Scientist: The target is 4-hydroxybenzoyl-CoA thioesterase from Betaproteobacteria, and the design is an 80-residue minibinder.

Target sequence: MRHYTYDRRLNWSECDAGGIIFFPHYARWMVDGLNEMFLSLGIDPNAPRGDNALGGLPVLGLSMKFVSAPALHETVTHQIIVTKIGGKSMAFRHRFLRGEELLMEAEETRVWAEHPLGNPRALRTQQVPDHVRALLQEAA

Starting binder sequence: MTDYEEAREIGREILKLARKGADEPVLTINIRIERDEDGNLVAIIVIELQGRVLVIREPFASSDPDEVDELVDRIFAGAQ

The predicted pose of the binder on its target:
Amino acid sequence: MRHYTYDRRLNWSECDAGGIIFFPHYARWMVDGLNEMFLSLGIDPNAPRGDNALGGLPVLGLSMKFVSAPALHETVTHQIIVTKIGGKSMAFRHRFLRGEELLMEAEETRVWAEHPLGNPRALRTQQVPDHVRALLQEAA
Amino acid sequence: MTDYEEAREIGREILKLARKGADEPVLTINIRIERDEDGNLVAIIVIELQGRVLVIREPFASSDPDEVDELVDRIFAGAQ
């Protein structure tokens, strides 16, 4: 199963004693990192599908576990692990680390889909293409 | 207290606990996307900290993964 790892520096603006703004950025980082993984494989999951639709990977479920807070401006390692490939669905584990210390772990399930431009809520799920499946199933 | 005010209070508590060390109590956020009886997408959000459980139901569009991160941001926005 595919593994993808990269480092990112926290672009954290000043926050008050609450610090809660940090938690929402994990969700954005998961989206960005997953897109980068697919692009590194030569796949654009959001590419146009004909004239009237865009590809997409809509979320069916997401579980996030926040273990500890990182310090501002630290470098965080983001690991993405493909955990399951179904017919239309894909499961991913995300781990965010400071060195070897786990900061946050998440599990998500997404589907291979397209979205009509005029009605994006009319999503149509599709089989994961054979070449995408093969690339996601490869051992790193 | 609204569900959003309670979620923000939970977020502030986990931040206080995290300052004491790594691996302190886990904040868990589970989001499941379901269809209601009319076929509309609904996000079911379960937030847990040390046995405290908060369940939020929100209308959800499935067209954009960015809507999940905006949903999380909106839930915790007042905790600054």

What is the site like?

Colleague: It includes a target strand running from Leu60 to Phe66, a helical surface bearing Phe23, Pro24, Ala27, Arg28 and Val31, and the surrounding loops. All structures here are computed, and each effect rests on a prediction model's score for the interface, not on a measurement.

Scientist: Each trial alters the parent, meaning the best binder so far, and is compared with it. What does the replacement D69V do?

Colleague: Asp69, in the binder's second helix, lies against target Ala27 and Arg28 and forms a salt bridge with that arginine. With valine, predicted binding is improved, and this becomes the parent. Val69 keeps both neighbours and also reaches target Val31. A nonpolar side chain probably suits this patch well enough to outweigh the lost charge pair.

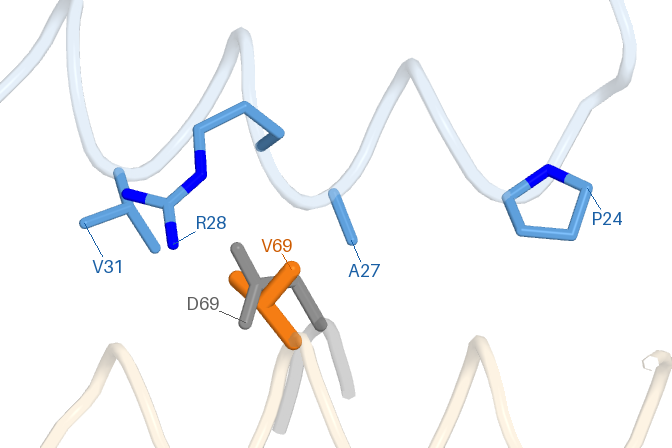
D69V beside target Pro24, Ala27, Arg28 and Val31, with the old side chain gray, the new one orange and target residues blue. Throughout, dashed lines are the polar contacts of just the one model drawn; a bond that most other predictions lack is treated as absent in the text.

Scientist: What about N30Q, in the binder's first strand?

Colleague: Asn30 touches target Ser63 and hydrogen-bonds to it. Predicted binding is unchanged, so the parent stays. The longer glutamine keeps the contact without the hydrogen bond, which suggests that this bond contributes little.

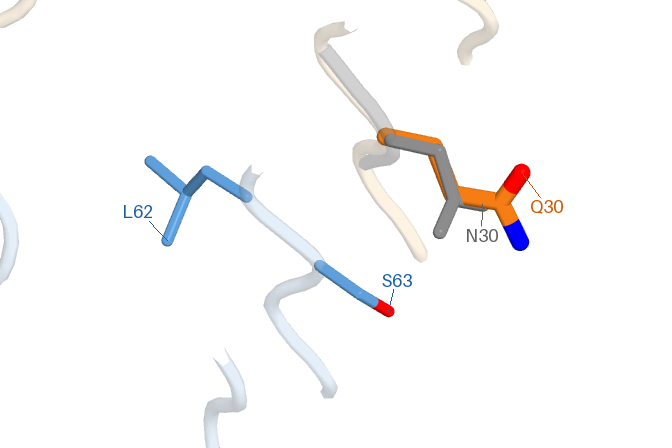
N30Q with target Leu62 and Ser63.

Scientist: How does D66S fare in the second helix?

Colleague: In the parent, Asp66 forms a salt bridge with target Arg28. The result is a predicted loss, and aspartate is retained. Serine makes no lasting contact with the target. With binder Asp69 already gone, the acid at position 66 may matter as a remaining partner for that arginine.

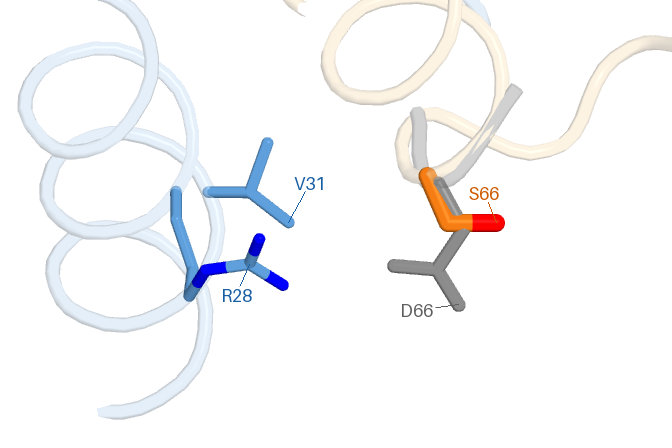
D66S near target Arg28 and Val31.

Scientist: And R32Q together with F76A?

Colleague: Arg32, in the binder's first strand, only grazes target Leu60 and Gly61, while Phe76 in its second helix rests on target Pro24. The pair is inferior by the score and is dropped. Gln32 hydrogen-bonds to the backbone of target Leu60, and Ala76 sits against target Phe22, Phe23 and Pro24. Alanine may bury less surface than a ring despite having more neighbours, but either replacement could be responsible.

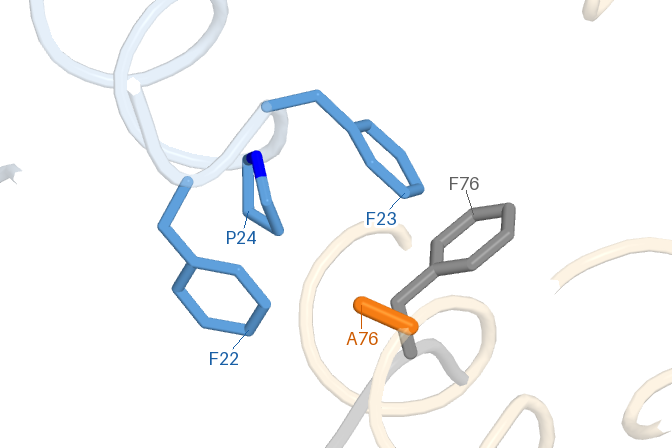
F76A with target Phe22, Phe23 and Pro24.

Scientist: What happens with R35F, further along the first strand?

Colleague: Arg35 makes only glancing contact with target Arg121 and Leu123. The variant is level with the parent by the score and is not kept. Phenylalanine finds no steady partner on the target, so this position seems peripheral.

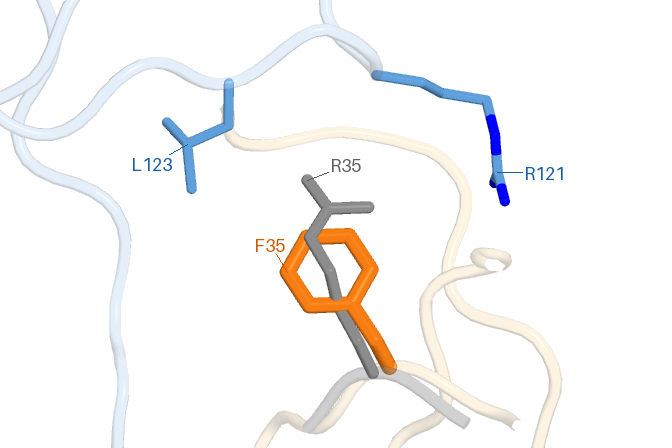
R35F near target Arg121 and Leu123.

Scientist: What does F60N do?

Colleague: Phe60 lies in a binder loop and has no stable contact with the target. Predicted affinity increases greatly, making this the new parent. Asn60 has no stable contact in this model either, although binder Ile33 now meets target Val59 and binder Phe76 meets target Phe66. Asparagine might favor a different loop shape, but the contacts do not explain so large an effect.

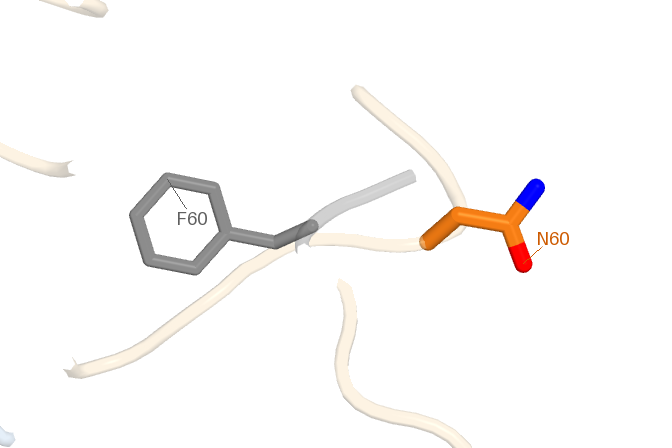
F60N, with no target residue close enough to be drawn.

Scientist: How about I29M in the first strand?

Colleague: Ile29 pairs its backbone with target Met64 and leans on target Phe66. Predicted binding is about the same, and isoleucine stays. Methionine preserves both interactions. A backbone hydrogen bond needs no particular side chain, and either nonpolar residue seems adequate beside the target's ring.

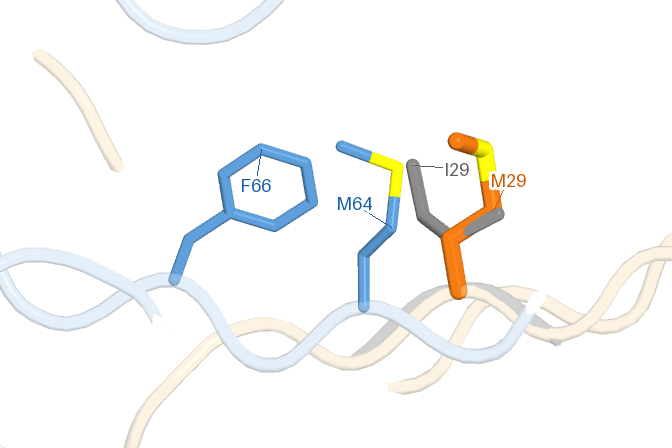
I29M against target Met64 and Phe66.

Scientist: What comes of A18L, in the binder's first helix?

Colleague: Ala18 touches target Phe23. There is no clear predicted gain or loss, so the parent stands. Leucine extends the contact to target Phe66, Val67 and Ser68, while binder Leu15 loses target Ile21 and binder Ile33 loses target Val59. These shifts may offset one another.

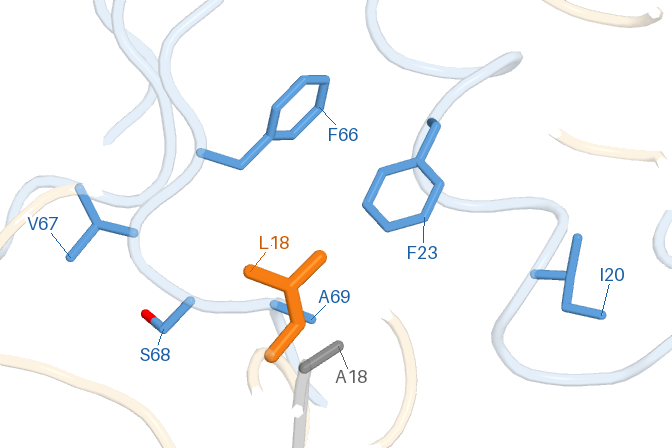
A18L among target Ile20, Phe23, Phe66, Val67, Ser68 and Ala69.

Scientist: And L15S, in the same helix?

Colleague: Leu15 rests against target Ile21. Predicted affinity holds steady, and the replacement is not adopted. Serine only brushes target Asp16 and Ile20, but binder Arg19 gains a salt bridge with target Asp16, and binder Leu27 and Ile29 add nonpolar contacts. Those may compensate for the missing leucine.

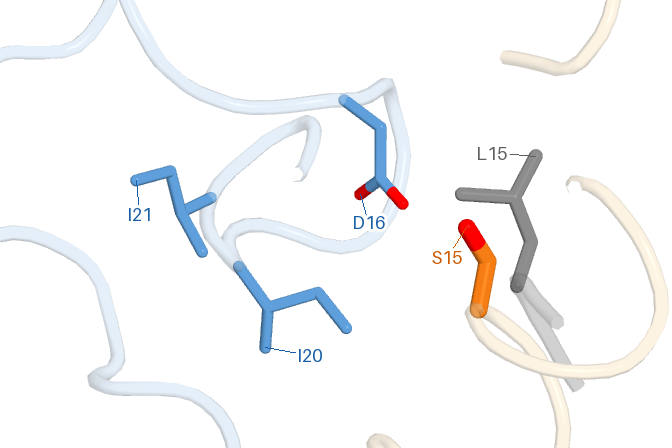
L15S near target Asp16, Ile20 and Ile21.

Scientist: What is the effect of L27Y?

Colleague: Leu27, in the binder's first strand, meets target Phe66 through both packing and a backbone hydrogen bond. The score does not separate this variant from the parent, so leucine remains. Tyrosine keeps both interactions and adds target Phe23, while binder Phe76 loses target Phe66. There appears to be room for a ring here, without a net benefit.

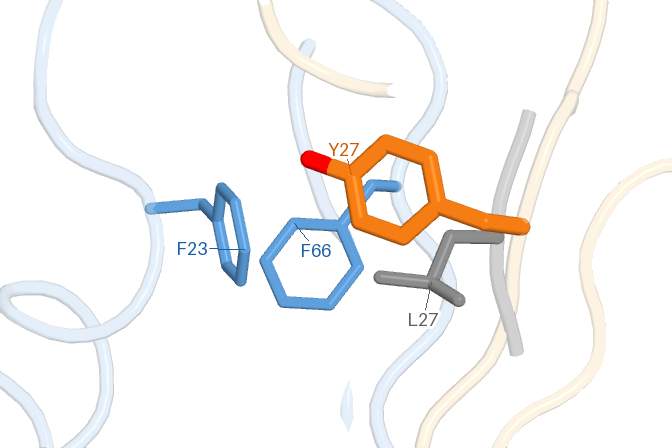
L27Y beside target Phe23 and Phe66.

Scientist: How do V69I and F76Y do together in the second helix?

Colleague: Val69 contacts target Ala27, Arg28 and Val31, and Phe76 contacts target Phe23, Pro24 and Phe66. Predicted binding is reduced, and neither is carried forward. Ile69 has the same partners as valine, whereas Tyr76 trades target Phe66 for Phe22. Extra bulk at position 69 or a hydroxyl in a nonpolar cluster could be unfavorable, but this trial cannot tell them apart.

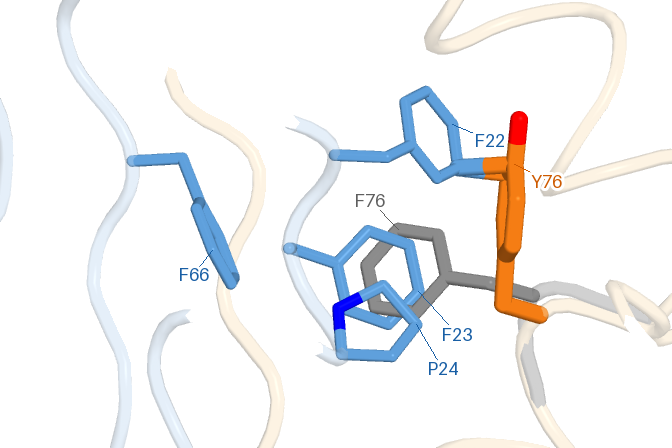
F76Y with target Phe22, Phe23, Pro24 and Phe66.

Scientist: What about P65M?

Colleague: Pro65, early in the binder's second helix, nestles against target Val31, Val59 and Arg110. Predicted affinity decreases, so proline stays. Methionine keeps those partners and adds target Leu62, but binder Val69 loses target Val31. The longer chain may crowd that neighbour, or proline's rigidity may help set the start of the helix.

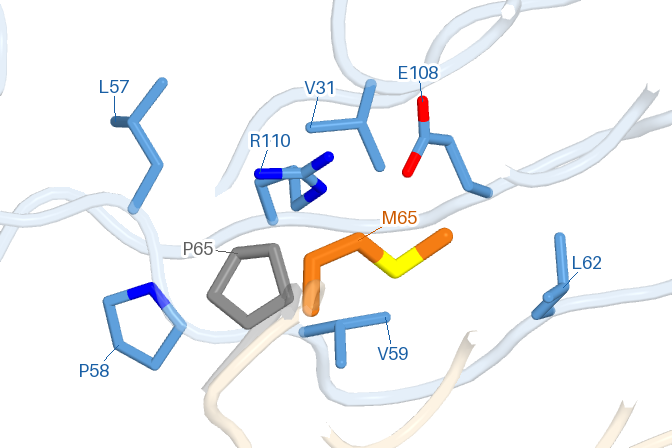
P65M surrounded by target residues including Val31, Val59, Leu62 and Arg110.

Scientist: And P25V, in the loop before the binder's first strand?

Colleague: Pro25 lies against target Lys65. This trial leaves predicted binding unchanged and the parent in place. Valine only skims target Phe66, Val67 and Ser68, while binder Val26 picks up the lysine contact, perhaps making up the difference.

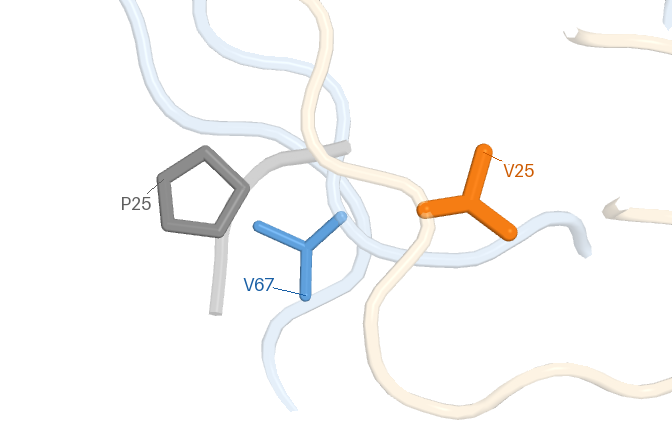
P25V near target Val67, with the old binder laid onto the new pose.

Scientist: What happens when A18S is combined with I33E?

Colleague: Ala18 touches target Phe23. Ile33, in the binder's first strand, contacts target Val59 and pairs its backbone with target Leu60. The combination gives a predicted loss and is set aside. Ser18 touches target Ser68 instead, and Glu33 lies against target Leu60 without the backbone bond or the valine contact. Weaker strand pairing is a plausible cause, though both replacements add polarity and neither is isolated.

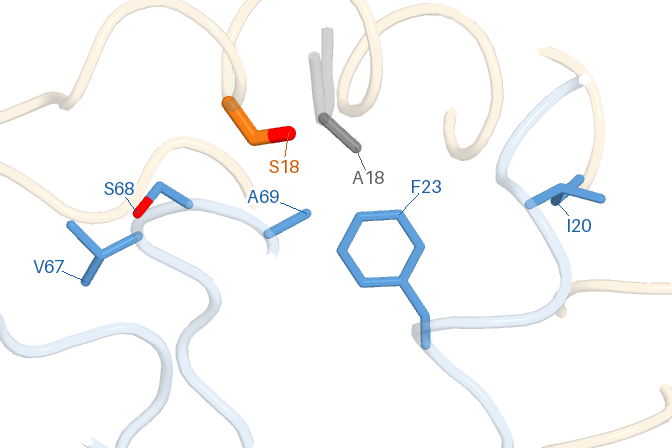
A18S with target Ile20, Phe23, Val67, Ser68 and Ala69.

Scientist: How about R19L with D73V?

Colleague: Both old residues make marginal contacts, Arg19 in the first helix with target Gly18 and Ile20, and Asp73 in the second with target Pro24. By the score the pair is comparable to the parent, which is retained. Leu19 has no persistent target contact, and Val73 still hardly reaches the proline. Neither seems to bury much new surface at the interface.

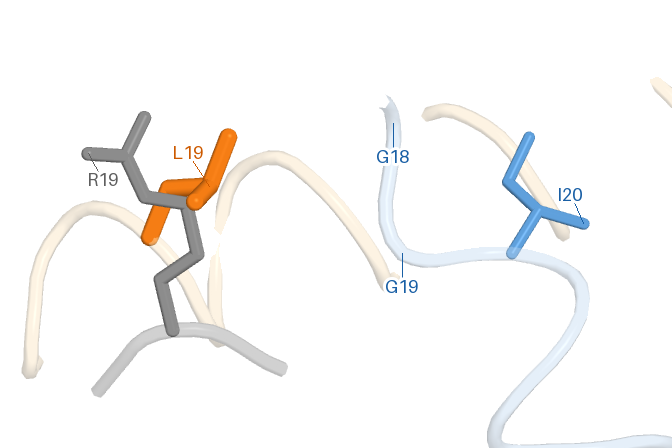
R19L near target Gly18, Gly19 and Ile20.

Scientist: And A18L with D73L?

Colleague: In the parent, Ala18 meets target Phe23 and Asp73 just grazes target Pro24. This pair is superior by the score, and both replacements enter the parent. Leu18 contacts target Ser68 and Ala69, while Leu73 settles against target Phe22, Pro24 and His25. Binder Arg19 also gains a salt bridge with target Asp16. Since A18L alone is neutral on the same parent, D73L probably makes the difference, though it may need Leu18 alongside it. At position 73, leucine appears to reach a surface that the shorter valine cannot.

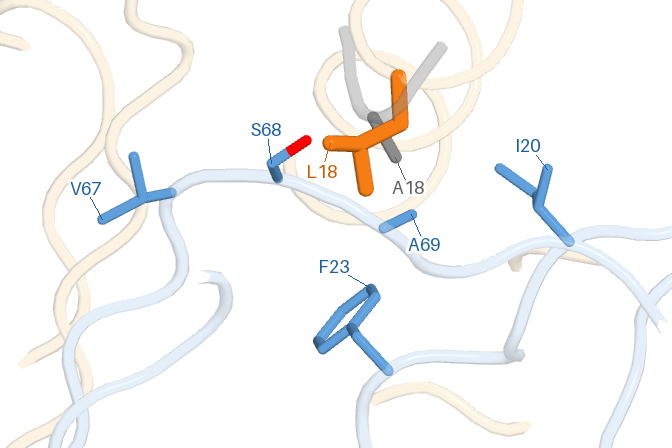
A18L beside target Ile20, Phe23, Val67, Ser68 and Ala69.

Scientist: What does Q80S do at the binder's C-terminus?

Colleague: Gln80 rests on target Phe22. Predicted affinity is essentially the same, so glutamine stays. Serine keeps that contact and also touches target Asp16, suggesting that the longer side chain is dispensable here.

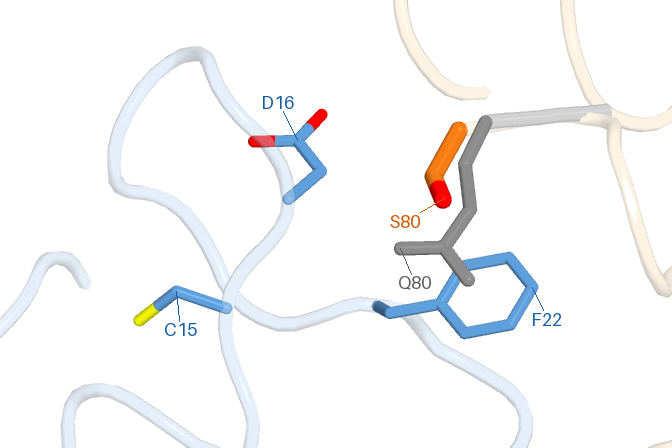
Q80S with target Cys15, Asp16 and Phe22.

Scientist: How does I14A fare in the first helix?

Colleague: Ile14 sits against target Phe23. The replacement brings a predicted gain and is carried forward. Alanine still touches that ring, and new backbone hydrogen bonds join binder Leu18 to target Ala69 and binder Ala22 to target Val67. Binder Pro25 also regains target Lys65. The smaller side chain may let the helix and the following loop settle closer to the target.

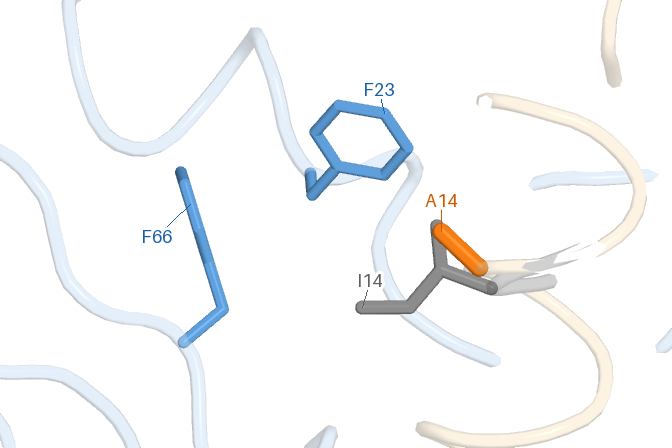
I14A beside target Phe23 and Phe66.

Scientist: Which design is best overall?

Colleague: The one carrying I14A, A18L, F60N, D69V and D73L. It is far superior to the start by the score, and its interface is predicted with confidence.

Final binder sequence: MTDYEEAREIGREALKLLRKGADEPVLTINIRIERDEDGNLVAIIVIELQGRVLVIREPNASSDPDEVVELVLRIFAGAQ

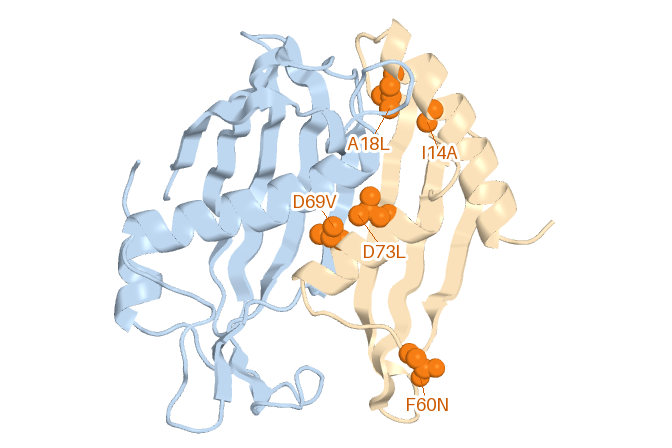
The whole final complex, with the target pale blue, the binder pale orange and side chains that differ from the start as orange spheres.

Scientist: So what does this target want from a binder?

Colleague: The predictions favor a strand paired with the target's own, with binder Leu27, Ile29, Ile31 and Ile33 making backbone hydrogen bonds to target Phe66, Met64, Leu62 and Leu60, respectively. Hydrophobic side chains suit that face, with tyrosine tolerated at position 27 and methionine at 29.

On the binder's second helix, they favor Pro65, Val69, Leu73 and Phe76 as a nonpolar cover for the target's surface from Phe22 to Val31, with binder Asp66 supplying an acid for target Arg28. On the first helix, a small Ala14 is preferred beside target Phe23, and Leu18 is favored only in company with Leu73. Asparagine is strongly preferred to phenylalanine at binder position 60. Its backbone hydrogen-bonds to target Arg121 in the final model, though the reason for the preference remains uncertain.

The predictions argue against serine at binder position 66 and methionine at 65, and against the pairs R32Q with F76A, V69I with F76Y, and A18S with I33E. Extra contacts alone do not ensure a predicted gain, so the favored design sizes each side chain to its patch while keeping the backbone pairing intact.